The target was the HigA family addiction module antidote protein from Pseudomonadota.

Target sequence: MSKSQTTTKGHLTTRTVRRIRPHPGEVLREECLLPLGMSARQLAQILGVPHNRISDLAREKRAMTADTALRLAQHLGTTAQFWLNLQTSHDLSKAEAATDYSRIPRRAA

Starting nanobody, numbered sequentially along the chain: DVQLVESGGGLVQPGGSLRLSCAASGFTFSSYSMGWFRQAPGKEREFIGAISKSGSNTYYEVSEKGRFTISRDNSKNTLYLQMNSLRPEDTAVYYCAAAKRLYRLFKAEYWGQGTLVTVSS

Here is the predicted structure of the unmutated complex.
């Protein structure tokens, strides 16, 4: 890792803006519900879960959980890990956009 | 006739970089989500990441920690994987895949033949 990070307060305030990675609900809406012509209610019925679990997920008001990921994986043919990785990538990107974690010192070996 | 042809694999030392390409023909490239997978000997195929039809959204396996970058050029019908800081555990055959929807990449309509990447001193 380069130490050239460094530096410079005024110079580094123009960081390359990274997009917040998509919430799994966006992927669910745009890549599954919309193309299948399926409502969140219909999907919840198929998955055997309360309607608001899927509707809140699709509205990005609820996090992807292991149970929902496993049910989606079974129905859609993905892995459950695909859905959980989307949530993790979203959470990390959102956190990194809000806070500079580089000020935490690295542990010496 | 649909083809996905990977290239750019080879032998590289640890810490090195490679850029893989996936040339597509026989379908409307810009209408497909694209992904990269890899399979090491004796292991299951592993998802690396994917990119939306337009290239505006990318999705990565979390363990990659920013070492890999997926991009596409719809004017050249080509998908790319830039791999940096390569490690021996990155040794695998790398495949590109195409599907109409992102979630379908796990059972993609089209797969390339693979290109071998070997990371060894």
């Amino acid at each position: 890792m380069s130490k050239s990070q460094t530096t410079t307060k005024g110079h580094l305030t123009t960081r390359t803006v990274r997009r917040i990675r998509p919430h799994p609900g966006e992927v669910l809406r745009e890549e599954c519900l919309l193309p299948l012509g399926m409502s969140a209610r219909q999907l919840a019925q198929i998955l055997g879960v309360p309607h608001n679990r899927i509707s809140d997920l699709a509205r990005e008001k609820r996090a992807m959980t292991a149970d929902t990921a496993l049910r989606l994986a079974q129905h859609l043919g993905t892995t459950a890990q695909f859905w959980l990785n989307l949530q993790t990538s979203h959470d990390l990107s959102k956190a990194e956009a809000a806070t500079d974690y580089s000020r935490i010192p690295r542990r010496a070996a | 006739d649909v083809q996905l042809v990977e290239s750019g694999g080879g032998l590289v030392q640890p810490g090195g970089s490679l850029r893989l390409s996936c040339a597509a023909s026989g379908f409307t490239f810009s209408s497909y989500s694209m992904g990269w997978f890899r399979q090491a000997p004796g292991k299951e195929r592993e998802f690396i990441g994917a990119i939306s039809k337009s290239g505006s959204n990318t999705y990565y396996e979390v363990s990659e920690k920013g070492r890999f970058t997926i991009s596409r050029d719809n004017s050249k019908n080509t998908l790319y994987l830039q791999m940096n800081s390569l490690r021996p555990e990155d040794t695998a055959v790398y495949y590109c895949a195409a599907a109409k929807r992102l979630y379908r990449l796990f059972k993609a309509e089209y797969w390339g033949q693979g290109t071998l990447v070997t990371v060894s001193s």

All structures here were modeled, and every effect on binding is a prediction, not a measurement.

The first mutant changed Tyr103 to Glu in the nanobody's CDR3. The starting design, the initial incumbent, had no reliable placement on the target, so the tyrosine had no contacts to assign. The mutation was predicted to be deleterious and was dropped. The mutant could not be placed either, leaving no structural explanation.

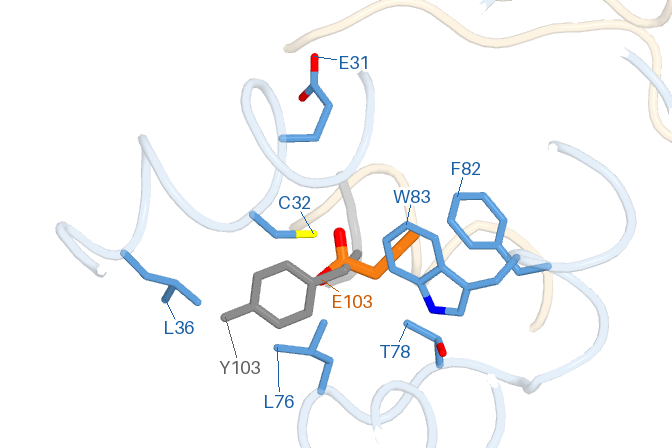
Tyr103 to Glu, with the old side chain gray, the new one orange, and target residues including Cys32, Leu76 and Trp83 blue. These views use one predicted model apiece and draw its polar contacts as dashes; the text goes by what most predictions agree on, which may be fewer bonds.

Again from the starting design, Arg101 to Ile and Tyr103 to Val were made together in CDR3. Computed binding went up sharply, and this mutant became the incumbent. Ile101 lay against the target's helical Pro35 and Leu36, while Val103 met target Cys32, Thr78 and Trp83. Aliphatic side chains probably suited this largely nonpolar surface, though the gain could not be divided between them.

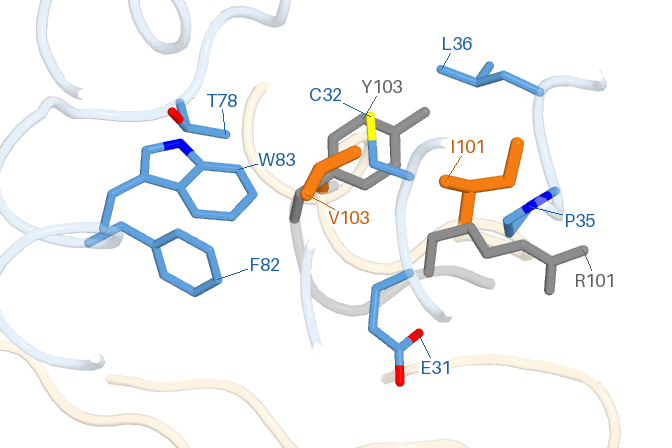
Arg101 to Ile and Tyr103 to Val, with target Cys32, Pro35, Leu36 and Trp83.

Val103 to Tyr was paired with Arg104 to Tyr, also in CDR3. The valine had touched target Cys32, Thr78 and Trp83, whereas the arginine only grazed Leu36. The pair was predicted to be severely damaging and was discarded. The nanobody no longer had a dependable position, possibly because the rings were too bulky.

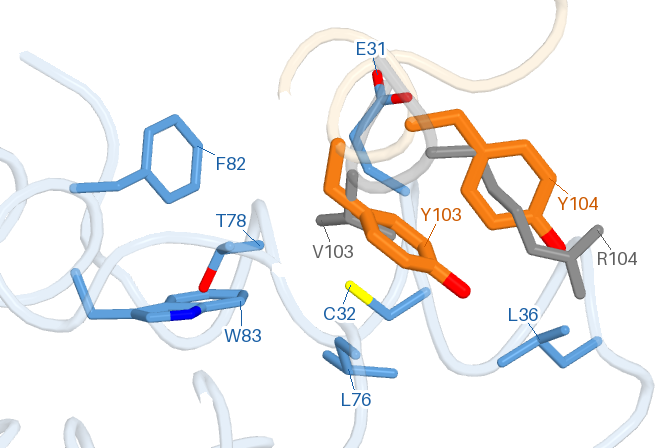
Val103 to Tyr and Arg104 to Tyr, with target Cys32, Leu36 and Trp83.

The next mutant combined Ile101 to Leu, at target Pro35 and Leu36, with Val103 to His, at target Cys32, Thr78 and Trp83. It was inferior by the score. Leu101 kept both of isoleucine's partners. His103 hydrogen-bonded to the target's Glu31 backbone and touched Cys32, Leu36 and Leu76, but not Thr78 or Trp83. The new bond may have been a poor substitute for valine's fit, although the leucine could also have contributed.

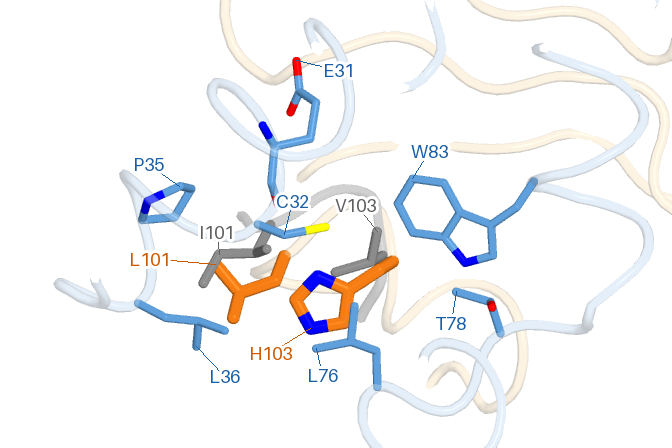
Ile101 to Leu and Val103 to His, with target Glu31, Cys32, Pro35 and Leu36.

Arg104 to Met and Lys107 to Arg altered two CDR3 residues that only brushed the target, at Leu36 and Gly77 respectively. Together they were predicted to be beneficial, and both were carried forward. Met104 skimmed target Leu76, Arg107 settled against the loop residue Gly77, and the binder's Val103 exchanged target Thr78 for Leu76. Closer packing around Leu76 and Gly77 was a plausible cause.

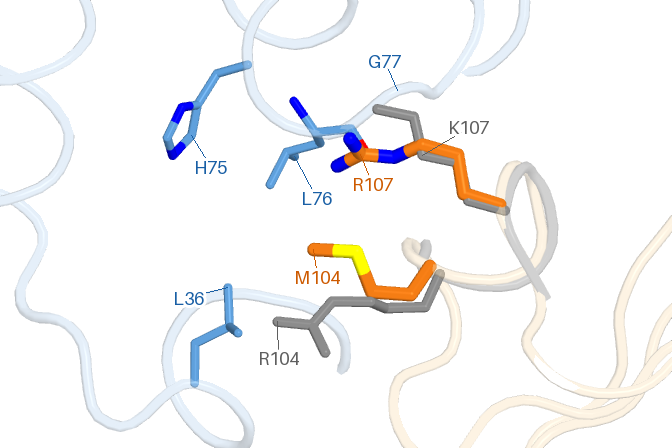
Arg104 to Met and Lys107 to Arg, with target Leu36, Leu76 and Gly77.

Val103 to Tyr was then tested alone, replacing a side chain that now sat among target Glu31, Cys32, Leu76 and Trp83. Computed binding went down, so valine stayed. Tyr103 touched Cys32, Leu36 and Leu76 but not Trp83. The nanobody shifted, gaining a hydrogen bond from its Thr58 backbone to target Arg21, while Ile101 left target Leu36 and Arg107 left target Gly77. The ring apparently could be accommodated only at its neighbors' expense.

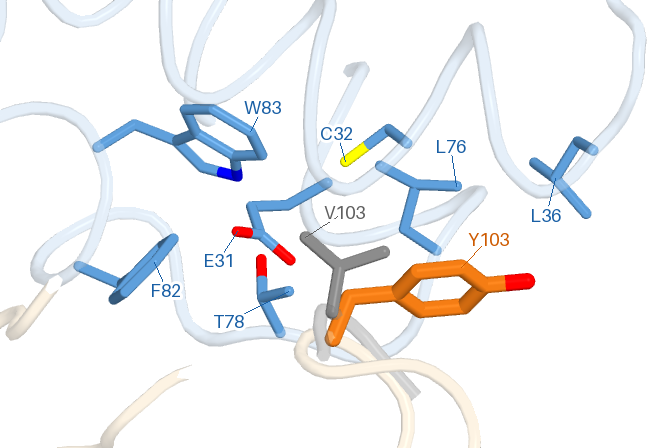
Val103 to Tyr, with target Cys32, Leu36, Leu76 and Trp83.

Ser33 to Asp in CDR1 came with Phe106 to Tyr in CDR3. The serine had no consistent partner, and the phenylalanine covered the target's Gly77, Thr78 and Thr79 loop and helical Phe82. The combination was predicted to destabilize the complex. With the binder repositioned, Asp33 lay near target Glu31, and Tyr106 kept the loop contacts and hydrogen-bonded to Thr79 but lost Phe82. Charge repulsion, lost aromatic packing or both could have been responsible.

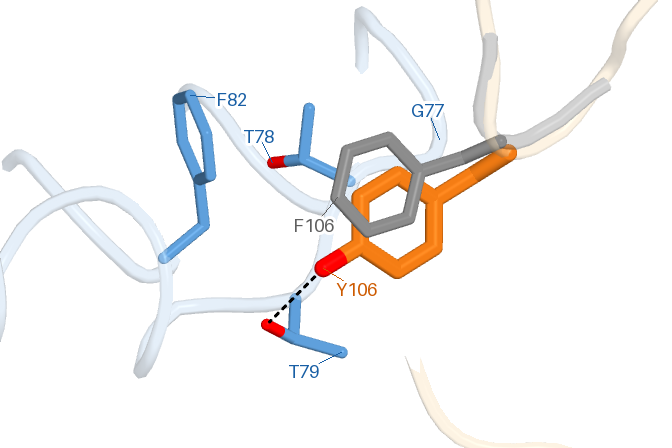
Phe106 to Tyr, with target Gly77, Thr78, Thr79 and Phe82.

Arg107 to Met replaced the side chain resting on target Gly77. This single mutation was predicted to be deleterious. Methionine still touched Gly77. Elsewhere, the binder's Val103 lost target Leu76, although its Thr58 and Val62 gained target Arg21 and Asn85. Arginine's charge or polar tip may have mattered, but the local contacts did not show how.

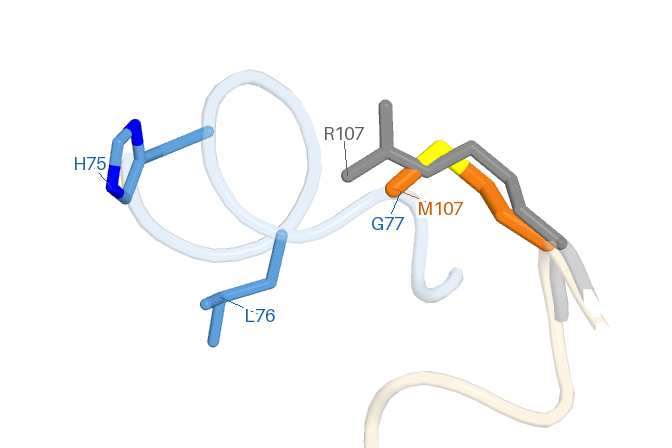
Arg107 to Met, with target His75, Leu76 and Gly77.

Another mutant carried Ile101 to Arg and Met104 to Leu. The isoleucine had spanned target Pro35 and Leu36, and the methionine had scarcely reached Leu76. Computed binding fell steeply. Arg101 retained only Pro35, and Leu104 had no lasting contact. The nanobody moved and formed new hydrogen bonds through its backbone, but its CDR2 residue Tyr59 lost target Val27 and Glu31. A charged side chain on a nonpolar patch was a likely cause, though it was not isolated.

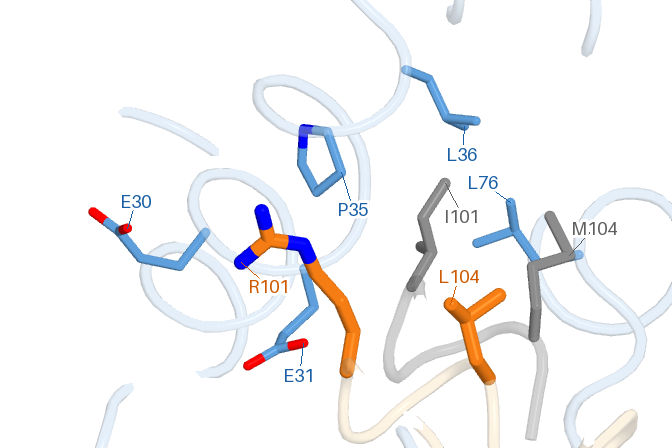
Ile101 to Arg and Met104 to Leu, with target Pro35, Leu36 and Leu76.

Ser56 to Gly, at a CDR2 position with no regular target contact, accompanied Ile101 to Ser at the target's Pro35 and Leu36 patch. By the score, the result was inferior to the incumbent. Gly56 remained unengaged. Ser101 touched target Glu31 and Pro35 and hydrogen-bonded to the Glu31 backbone, but gave up Leu36. As the binder shifted, Tyr59 lost target Glu31 and Val103 lost target Leu76. Added hydrogen bonds again seemed not to repay lost packing.

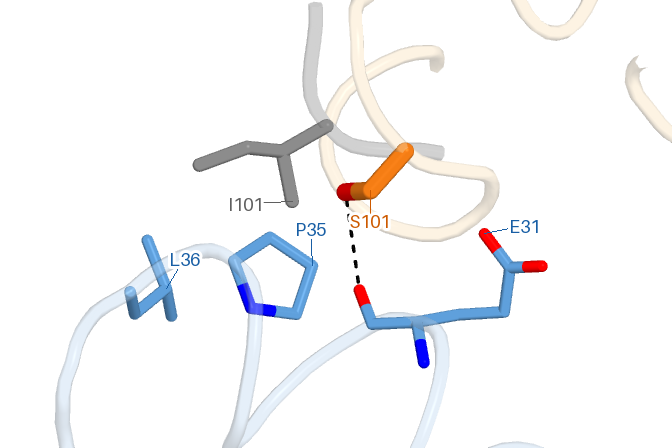
Ile101 to Ser, with target Glu31, Pro35 and Leu36.

Val103 to Asn and Phe106 to Asn were introduced together. Valine had contacted target Glu31, Cys32, Leu76 and Trp83, and phenylalanine the Gly77 to Thr79 loop and Phe82. The pair was predicted to be strongly destabilizing, and no trustworthy binding position remained. Replacing both hydrophobic side chains with small amides probably removed much of what held the modeled interface together.

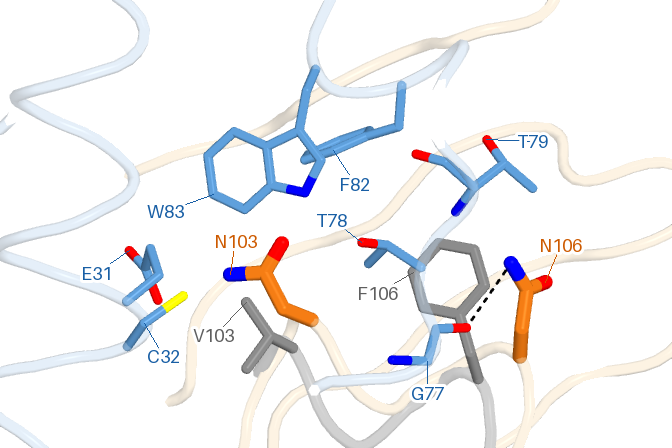
Val103 to Asn and Phe106 to Asn, with target Cys32, Thr78, Phe82 and Trp83.

Phe106 to Trp changed only the ring lying over target Gly77, Thr78, Thr79 and Phe82. It was predicted to be advantageous and entered the incumbent. Trp106 kept all those partners except Thr79, and the nanobody resettled. Its Arg107 traded packing on Gly77 for hydrogen bonds to the target backbone at His75 and Leu76. Its Tyr59 exchanged target Glu31 for Phe82, and its framework Val62 reached target Asn85. The benefit may have come from this wider adjustment as much as from the larger ring itself.

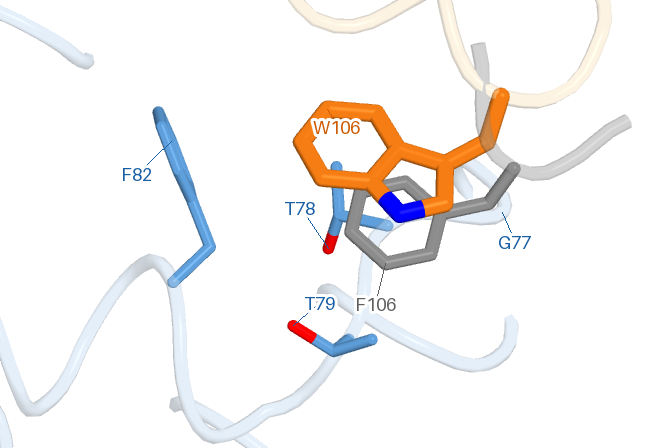
Phe106 to Trp, with target Gly77, Thr78, Thr79 and Phe82.

Asn57 to Phe in CDR2 was combined with Trp106 to Phe. The asparagine had only glanced off target Glu31, while the tryptophan lay on Gly77, Thr78 and Phe82. Computed binding decreased. Phe57 found target Pro22, Val27 and Leu86, and Phe106 regained Thr79. However, the binder moved, separating its Phe47 from target Phe82, Tyr59 from target Val27, and Arg107 from the target's His75 backbone. The new hydrophobic contacts apparently did not offset losing the arrangement seen with tryptophan.

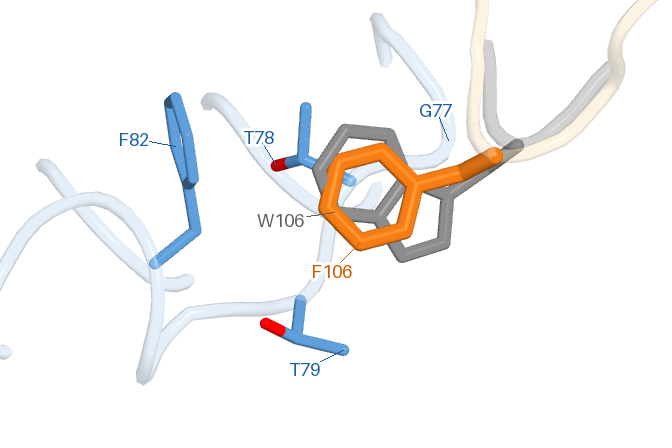
Trp106 to Phe, with target Gly77, Thr78, Thr79 and Phe82.

Val103 to Asn was next made on its own, at the site formed by target Glu31, Cys32, Leu76 and Trp83. The prediction was that it would be highly deleterious. Asn103 touched Cys32 and Leu76 and hydrogen-bonded to the Leu76 backbone, but lost Glu31 and Trp83. In the shifted complex, the binder's Arg107 also lost its bonds to the target backbone. Since asparagine is close to valine in size, this suggested that the site required nonpolar character as well as compactness.

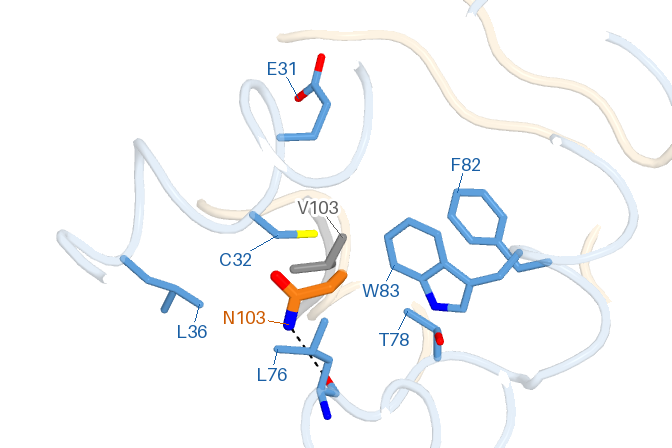
Val103 to Asn, with target Glu31, Cys32, Leu76 and Trp83.

Ser52 to His in CDR2 was joined by Arg107 to Met. The serine had made marginal contact with target Glu31, and the arginine had bonded to the backbone of His75 and Leu76. This mutant was predicted to be damaging. His52 pressed against Glu31 and hydrogen-bonded to it, while Met107 simply rested on target Gly77. Methionine's side chain cannot donate hydrogen bonds, and its earlier result alone made it the likelier cause.

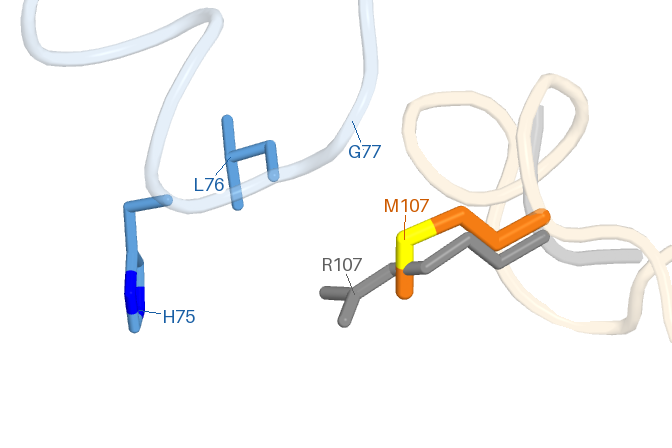
Arg107 to Met, with target His75, Leu76 and Gly77.

Val103 to Asp and Arg107 to Lys replaced, respectively, the residue among target Glu31, Cys32, Leu76 and Trp83 and the one bonded to the His75 and Leu76 backbone. The mutant was far inferior by the score and could not be placed with confidence. Aspartate would have brought a negative charge into a mostly nonpolar site beside target Glu31, probably a greater disruption than lysine, though the two were not separated.

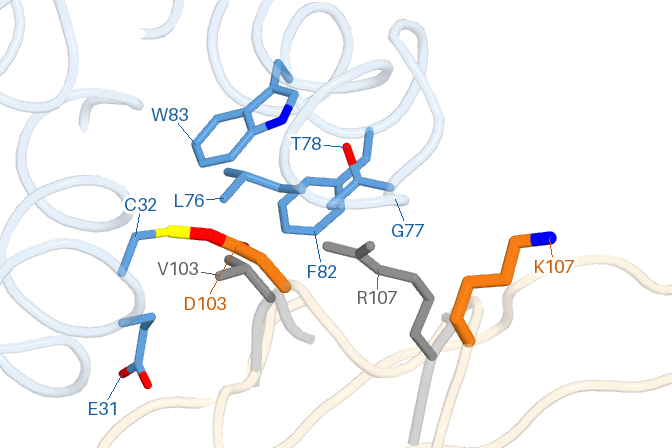
Val103 to Asp and Arg107 to Lys, with target Glu31, Leu76, Gly77 and Trp83.

Ser56 to Gly was also tried with Ile101 to Asn. The serine still had no steady partner, and the isoleucine still covered target Pro35 and Leu36. Computed binding declined. Gly56 grazed target Arg19, and Asn101 kept Pro35 but not Leu36. The binder's Thr58 and Leu102 gained target Arg21 and Phe82, which seemingly did not compensate for the reduced nonpolar contact at position 101.

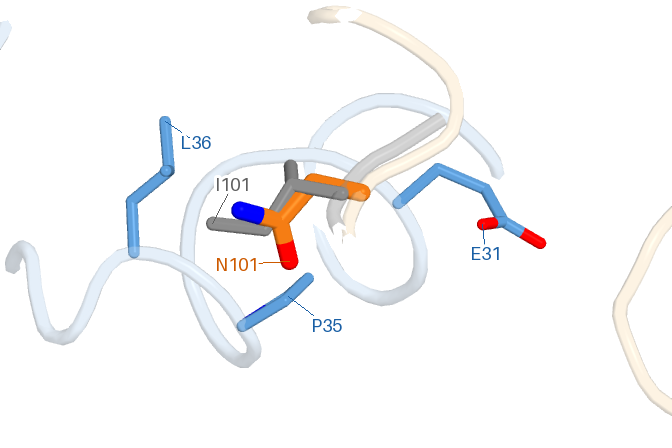
Ile101 to Asn, with target Glu31, Pro35 and Leu36.

The best design overall carried Arg101 to Ile, Tyr103 to Val, Arg104 to Met, Phe106 to Trp and Lys107 to Arg. It was far superior to the start by the score, and its interface was modeled with confidence.

Final sequence: DVQLVESGGGLVQPGGSLRLSCAASGFTFSSYSMGWFRQAPGKEREFIGAISKSGSNTYYEVSEKGRFTISRDNSKNTLYLQMNSLRPEDTAVYYCAAAKILVMLWRAEYWGQGTLVTVSS

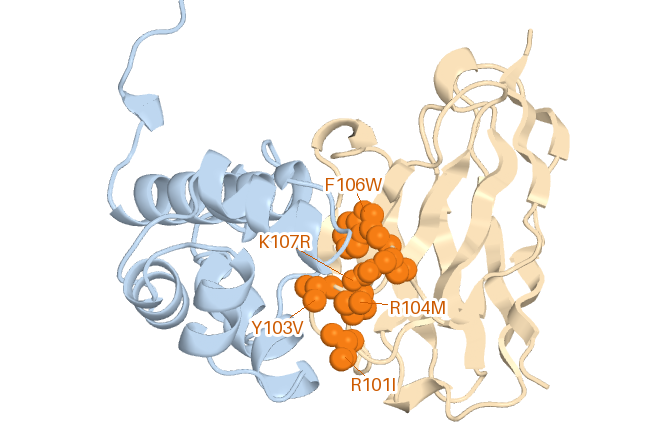
The whole final complex, with the target pale blue, the binder pale orange, and side chains that differ from the start as orange spheres.

The predictions favored a largely hydrophobic CDR3 face with a hydrogen-bonding residue beside it. The clearest preference was for compact, nonpolar valine at binder position 103, against target Glu31, Cys32, Leu76 and Trp83. Position 106 favored a large aromatic over target Gly77, Thr78 and Phe82, with tryptophan ahead of phenylalanine. Position 107 favored arginine, which could bond to the target backbone at His75 and Leu76. Designs did best with isoleucine at 101 covering target Pro35 and Leu36, although that position was never changed alone, and Met104 had no demonstrated role of its own. Supporting contacts came from the binder's Phe47 on target Phe82, Tyr59 on target Val27, Phe82 and Leu86, Glu61 on target Gln81, Val62 on target Asn85, and Leu102 on target Glu31.

The predictions argued against polar, acidic or bulky residues at 103 and methionine at 107. On the weaker evidence of paired mutations, they also disfavored polar or charged residues at 101 and an acidic residue near target Glu31. Extra hydrogen bonds did not raise computed binding when they came at the cost of nonpolar packing on target Leu36, Phe82 or Trp83.